Student: The target is ornithine carbamoyltransferase chain I from Burkholderiales.

Target sequence: MLFPFEHHNFSAFHALSPQDETALVSRARLLQAASLRGALSPQLKGKKLGILCDEGSDGSESRLLFQRAAEELGAHVATIRPALSSLGSPGEVEHTARVLGRFYDALECQGMAPEIVRQIARHAEIPVYDGLACASHSTARLADLLDERTSPADNRRFVLQALLSGSVA

Starting minibinder sequence: SEEARRIMADYLRSLVRFGRKHSAEALGMVVLAASAEDEGDRIEMMGRSTRYLEGSPAFRRALEEDPELARNKDRLMDLVRRS

Modelled complex:
Amino acid sequence: MLFPFEHHNFSAFHALSPQDETALVSRARLLQAASLRGALSPQLKGKKLGILCDEGSDGSESRLLFQRAAEELGAHVATIRPALSSLGSPGEVEHTARVLGRFYDALECQGMAPEIVRQIARHAEIPVYDGLACASHSTARLADLLDERTSPADNRRFVLQALLSGSVA
Amino acid sequence: SEEARRIMADYLRSLVRFGRKHSAEALGMVVLAASAEDEGDRIEMMGRSTRYLEGSPAFRRALEEDPELARNKDRLMDLVRRS
């Protein structure tokens, strides 16, 4: 499946166009409807996603949201806490990003310096998100546009699932 | 499991020696594989890293010249198969 979002990075500094927001909401509404029917398709079956966590950060709510969203779509999620030496210089970040891109189909970075996330995204050759599941992410508000038959937390998860299904190859 | 931890630690130790002599890439792969929180994920990542490294002429030569590395690689790959 092609990337419907034109391989755009969904980091906090990269705003979605109105067209991308409309497509995202439309996809999230389809996921909401499928979930209510008990017919959610495992669109990411066979995919492996990595969560890169800062060693000292307690992002368990955001990490669990990402994990649940991806696993409901059939993906496997691994949490990775890279040693500081793996990210200690631009050369080490580039190398780390290339390795991650060979082993994962997408990466979610949580609690990491924005410049490190940008360097990972530059070299990984897979989708790299900067706190996609964090409450502060610019797409979080799009959950308000979904039907109120499901909770706000569920709607947040459907938006996240729309992002994942639209961007992971 | 204590057996899996021992196998992975022995292999990591052997790979650090190889990486220091030949490739920062190999060292980075080993450190990254060890960074997964779940033991099953660490095992799988180390297996994938090893398969990638086996495409390297330097690594293949090291396996021929370093019996400890070769033995630890075989133990790891057996662990991967059992998991």

Tutor: Every structure and outcome here is a computational prediction, with no experimental confirmation.

Student: Is the binder substitution Ser49 to Tyr worth carrying forward?

Tutor: No, it is predicted to undermine binding. Ser49, in the binder's third helix, only grazes the target's Phe103, and the tyrosine mutant cannot be placed reliably on the target. The ring may be too bulky for that spot. The starting design remains the running best.

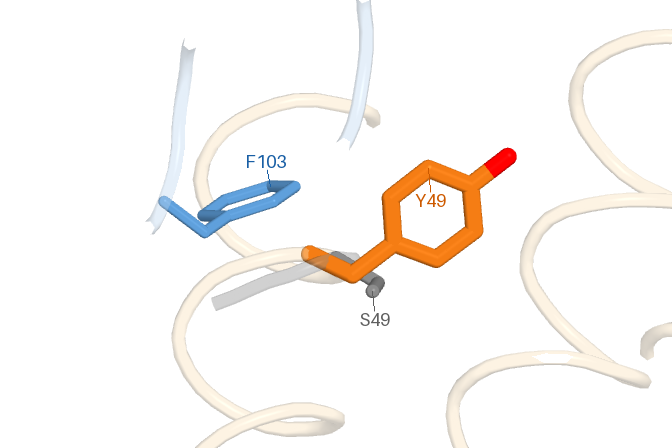
Ser49 to Tyr beside target Phe103, with the old side chain in gray, the new one in orange and the target's residues in blue. Only one of the repeated predictions is pictured each time, with dashes for its possible hydrogen bonds; a bond that most other predictions lack is treated as absent in the text.

Student: Does Glu44 to Gln leave binding intact?

Tutor: No, it severely impairs predicted binding. Glu44, also in the third helix, lies against the target's Lys48 and forms a salt bridge with it. Glutamine has a similar shape but no charge, and the mutant has no dependable bound arrangement. That suggests the charge pairing matters, and Glu44 stays.

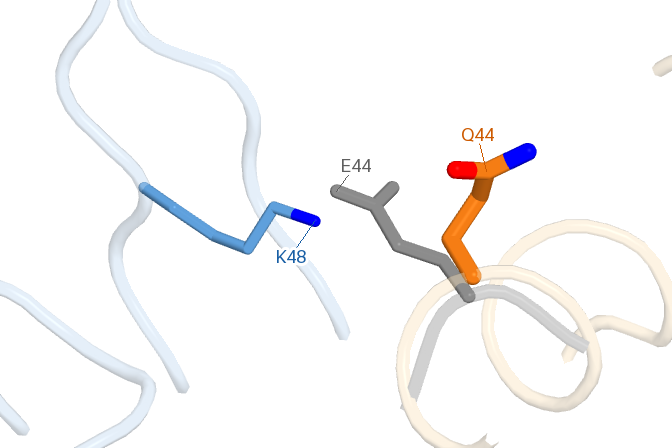
Glu44 to Gln, shown with target Lys48.

Student: For Glu25 to Gln, which way does binding move, if at all?

Tutor: Sharply downward in the prediction, so it is dropped. Glu25, in the second helix, has no consistent contact with the target in the starting design, and the mutant's placement is uncertain. The contacts don't explain this loss.

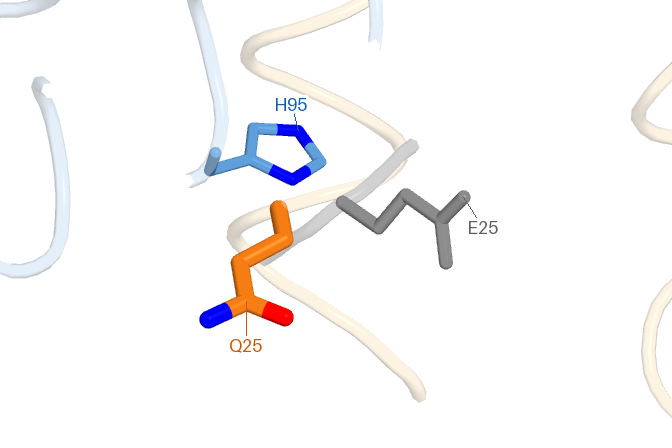
Glu25 to Gln, overlaid on the earlier design's pose, with target His95.

Student: Would Glu37 to Gln be a step backward?

Tutor: Yes, binding is expected to worsen greatly. Glu37 sits in the loop between the second and third helices. It makes a backbone-to-backbone hydrogen bond with the target's Thr79 and a salt bridge with its Arg81, and rests against both. The mutant finds no convincing fit and is set aside. Perhaps this particular design has too little other support to spare the charge pair.

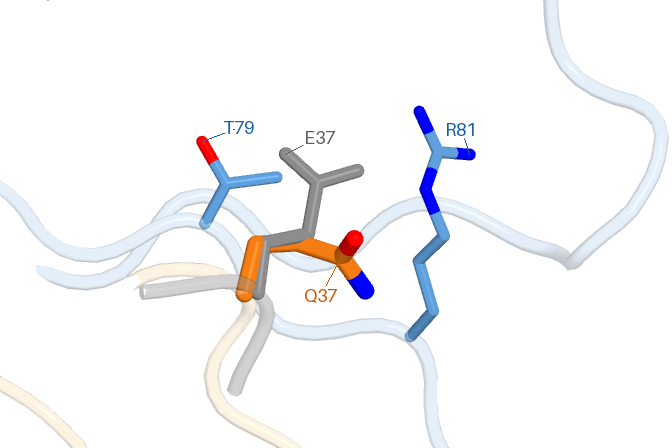
Glu37 to Gln, with target Thr79 and Arg81.

Student: Should Glu37 to Met be adopted?

Tutor: No, modelled binding is far weaker. Methionine could in principle lie along the target's Arg81, but it cannot form a salt bridge, and no trustworthy complex emerges. A long neutral side chain seems a poor replacement in the starting design.

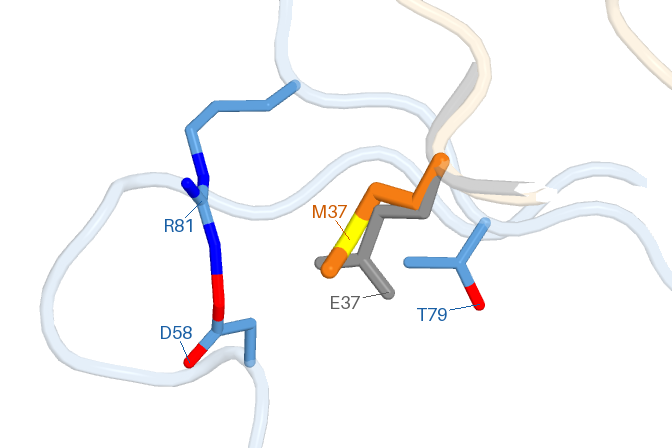
Glu37 to Met, with target Asp58, Thr79 and Arg81.

Student: Does binding hold up with Glu25 to Asn?

Tutor: No, it is predicted to suffer badly, and the mutant's position on the target is unresolved. Both neutral amides fare poorly here, which hints at a role for the negative charge, though the starting contacts show no steady partner for it. The running best is still the starting design.

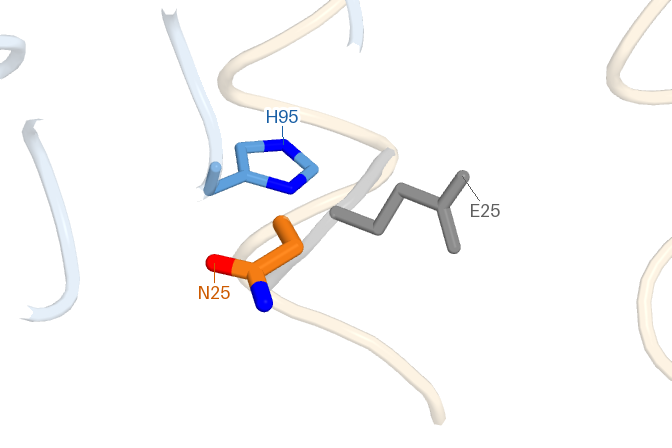
Glu25 to Asn, overlaid on the earlier design's pose, with target His95.

Student: What is the direction of any change with Ala36 to His?

Tutor: Strongly upward in predicted binding, and this mutant becomes the running best. Ala36, in the binder's loop, only brushes the target's Thr79 and Ile80. Histidine settles against Ile80 and hydrogen bonds to the target's Tyr104, while the binder's Met45 loses its contact with that tyrosine. A ring that both fills space and offers a polar nitrogen probably anchors the loop as a methyl group cannot.

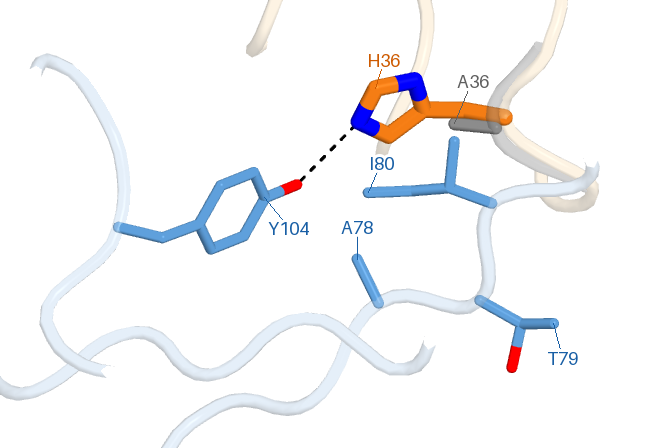
Ala36 to His, with target Ala78, Thr79, Ile80 and Tyr104.

Student: Would Glu37 to Asp set this binder back?

Tutor: No, the prediction is more like standing still. Aspartate keeps the backbone hydrogen bond to the target's Thr79, the salt bridge to Arg81 and the packing against both. The shorter acid apparently reaches well enough, but with no advantage, Glu37 stays.

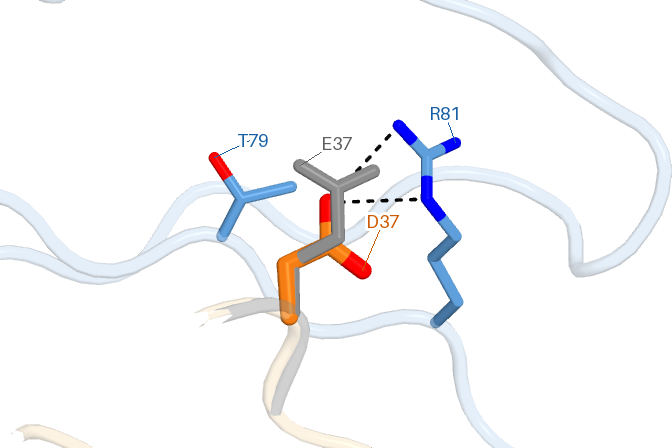
Glu37 to Asp, with target Thr79 and Arg81.

Student: Should Ser35 to Ala be taken forward?

Tutor: It is optional, since computed binding seems unaffected. Ser35 ends the second helix, and its backbone hydrogen bonds to the backbone of the target's Arg81. Alanine makes the same bond, so the hydroxyl looks dispensable. The running best is unchanged.

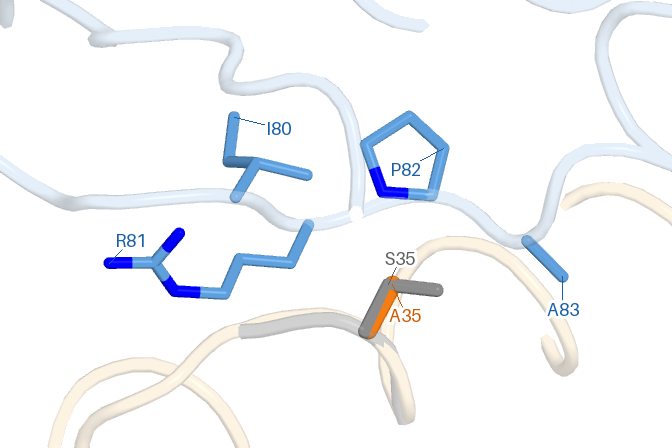
Ser35 to Ala, with target Ile80, Arg81, Pro82 and Ala83.

Student: Does Tyr52 to Met preserve binding?

Tutor: Yes, predicted binding is essentially untouched. Both side chains reach from the third helix to lie against the target's Arg102, so a flexible chain can apparently stand in for the ring. Elsewhere, the binder's Arg48 gains a hydrogen bond to the Arg102 backbone and no longer sits close to the target's Lys48, while binder Met29 loses contact with target Phe103. Tyr52 is kept.

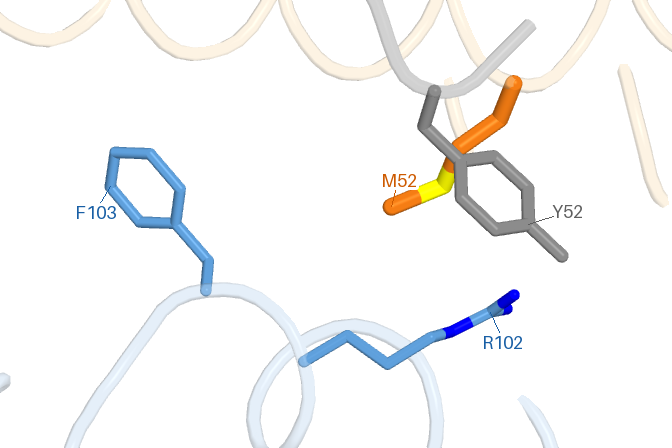
Tyr52 to Met, with target Arg102 and Phe103.

Student: Does the binder's Arg48 to Tyr shift binding either way?

Tutor: No clear shift is predicted, so it isn't adopted. Arg48, in the third helix, leans on the target's Phe103 and hydrogen bonds to its backbone, but lies near the target's Lys48, another positive charge. Tyrosine removes that pairing, keeps the packing and hydrogen bonds to target Arg102 instead. Meanwhile the binder's Met29 loses touch with Phe103, and its Tyr52 with Arg102. The gains and losses may cancel.

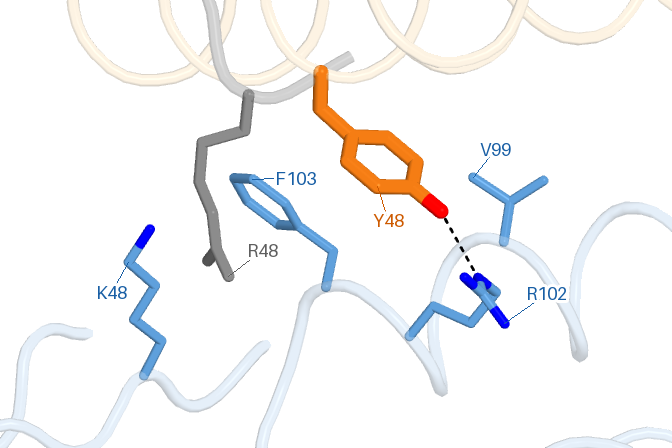
Binder Arg48 to Tyr, with target Lys48, Val99, Arg102 and Phe103.

Student: Would Ser35 to Gly be a step backward?

Tutor: No, it is a predicted step forward, and it joins His36 in the running best. The backbone bond to the target's Arg81 persists. Binder Ala24 now meets target His95, while Met29's packing and Arg48's hydrogen bond with target Phe103 are lost. Since alanine makes no difference here, glycine's missing side chain or greater backbone freedom may let the binder seat itself differently.

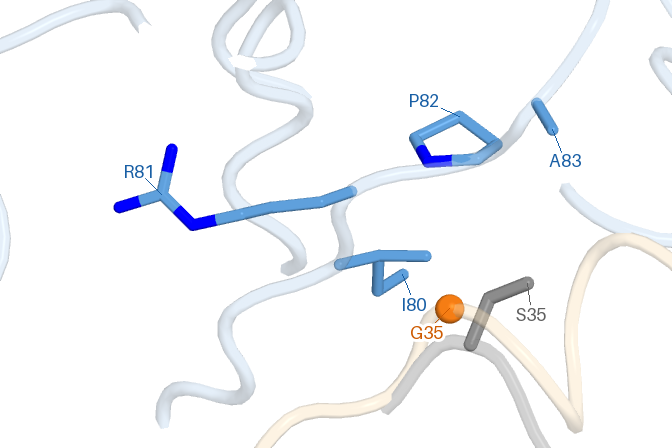
Ser35 to Gly, with target Ile80, Arg81, Pro82 and Ala83.

Student: Does Tyr52 to Leu belong in the design?

Tutor: No, it is expected to weaken binding. Leucine keeps tyrosine's contact with the target's Arg102 and adds one with Phe103. The binder's Arg48 regains its hydrogen bond to the Phe103 backbone, but its Ala24 parts from target His95. Branched leucine may fit less comfortably than the longer tyrosine or methionine, though the contacts give no clear explanation.

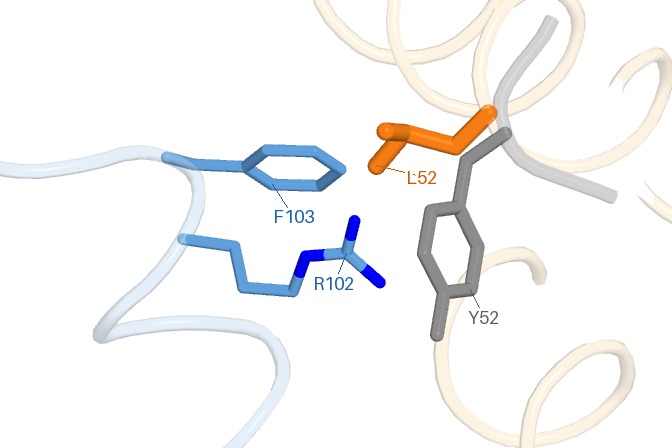
Tyr52 to Leu, with target Arg102 and Phe103.

Student: Does Ala24 to Pro leave binding intact?

Tutor: Yes, modelled binding is about the same. Ala24 touches the target's Glu92 and His95, and proline retains only His95. Proline often disrupts helices, but this position is near the start of the second helix, which may explain why it is tolerated. Alanine stays.

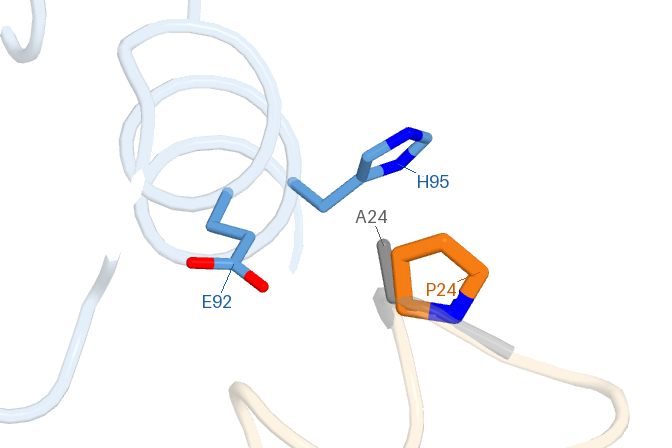
Ala24 to Pro, with target Glu92 and His95.

Student: Which way, if any, does Met45 to Phe take binding?

Tutor: Upward: predicted binding improves, and this mutant becomes the running best. Met45, in the third helix, rests against the target's Phe103. Phenylalanine keeps that contact and also reaches Val99 on the same target helix. Its broad, rigid ring plausibly covers this hydrophobic patch more fully.

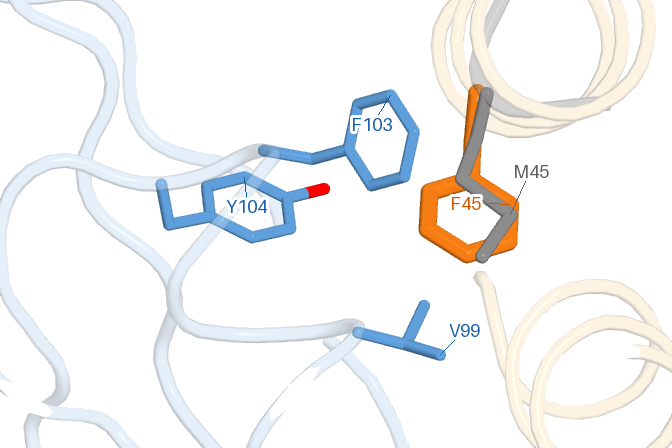
Met45 to Phe, with target Val99, Phe103 and Tyr104.

Student: Would Glu37 to Ser lose ground?

Tutor: No, it is predicted to hold level, and Glu37 is retained. Serine gives up the salt bridge to the target's Arg81 and the packing against Thr79 and Arg81. It keeps the backbone bond with Thr79 and adds a side-chain hydrogen bond to that residue's backbone. The new bond may compensate, or the interface with His36, Gly35 and Phe45 may depend less on the charge. The glutamine and methionine mutants lack those substitutions, so the two explanations can't be separated.

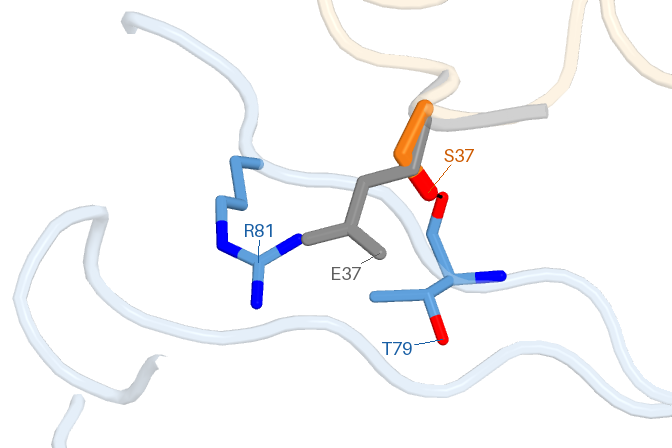
Glu37 to Ser, with target Thr79 and Arg81.

Student: Should Phe45 to Tyr be included?

Tutor: It is optional, as predicted binding hardly changes. Tyrosine stays against the target's Phe103 but loses Val99. The binder's Met29 and Ser49 pick up contacts with Phe103, and its Arg48 packs against the target's Lys48, which may offset the loss. Phenylalanine is kept.

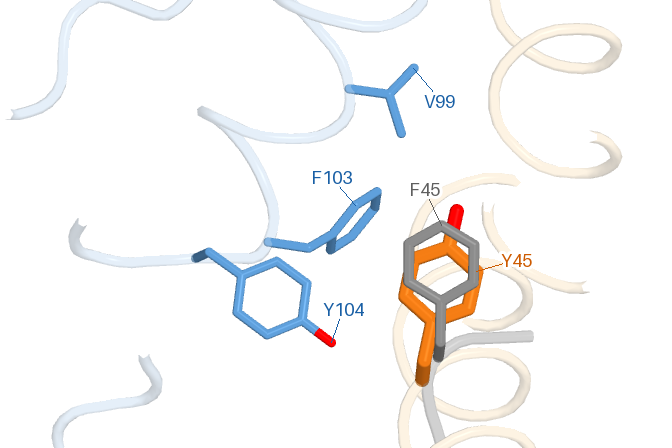
Phe45 to Tyr, with target Val99, Phe103 and Tyr104.

Student: Which design is best overall?

Tutor: The one combining Ser35 to Gly, Ala36 to His and Met45 to Phe. It is predicted to bind far better than the starting design, and its interface is modelled with confidence.

Final sequence: SEEARRIMADYLRSLVRFGRKHSAEALGMVVLAAGHEDEGDRIEFMGRSTRYLEGSPAFRRALEEDPELARNKDRLMDLVRRS

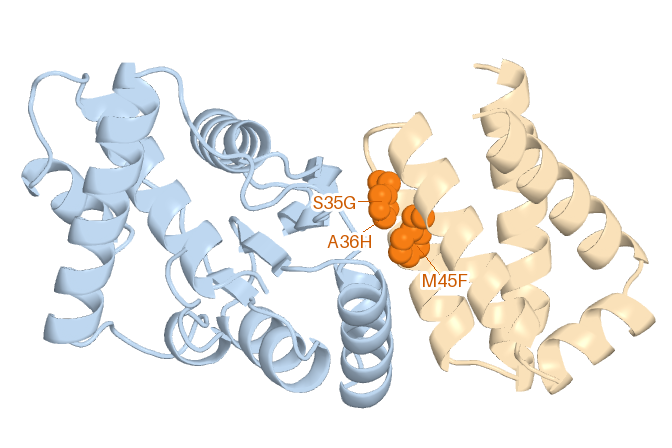
The whole final complex, with the target in pale blue, the binder in pale orange and the side chains that differ from the start as orange spheres.

Student: What does this target want from a binder?

Tutor: The predictions favor a binder that grips two neighboring surfaces. One is the target's strand and adjoining loop, from His76 to Pro82. Binder positions 35 and 37 pair their backbones with Arg81 and Thr79, while binder Asp41 hydrogen bonds to His76 and binder Val31 touches Pro82. Glycine is preferred at 35. Histidine at 36, combining packing with a hydrogen bond, gives the largest predicted gain. Position 37 accepts either acid, or serine in the best design.

The other surface is the target's helix from His95 to Phe103, where the predictions favor hydrophobic cover. The binder's Leu32 lies against Thr96, Val99 and Leu100, its Met29 against Val99, and an aromatic ring at 45 against Phe103. Binder position 48 accepts arginine or tyrosine, and 52 tyrosine or methionine.

Acids are favored at binder positions 44 and 25. Glu44 pairs with the target's Lys48, and in the final complex Glu25 pairs with its Arg102, a possible reason for that position's sensitivity. The substitutions to avoid are neutral amides at 25, glutamine at 44, tyrosine at 49, leucine at 52 and, at least in the starting design, glutamine or methionine at 37.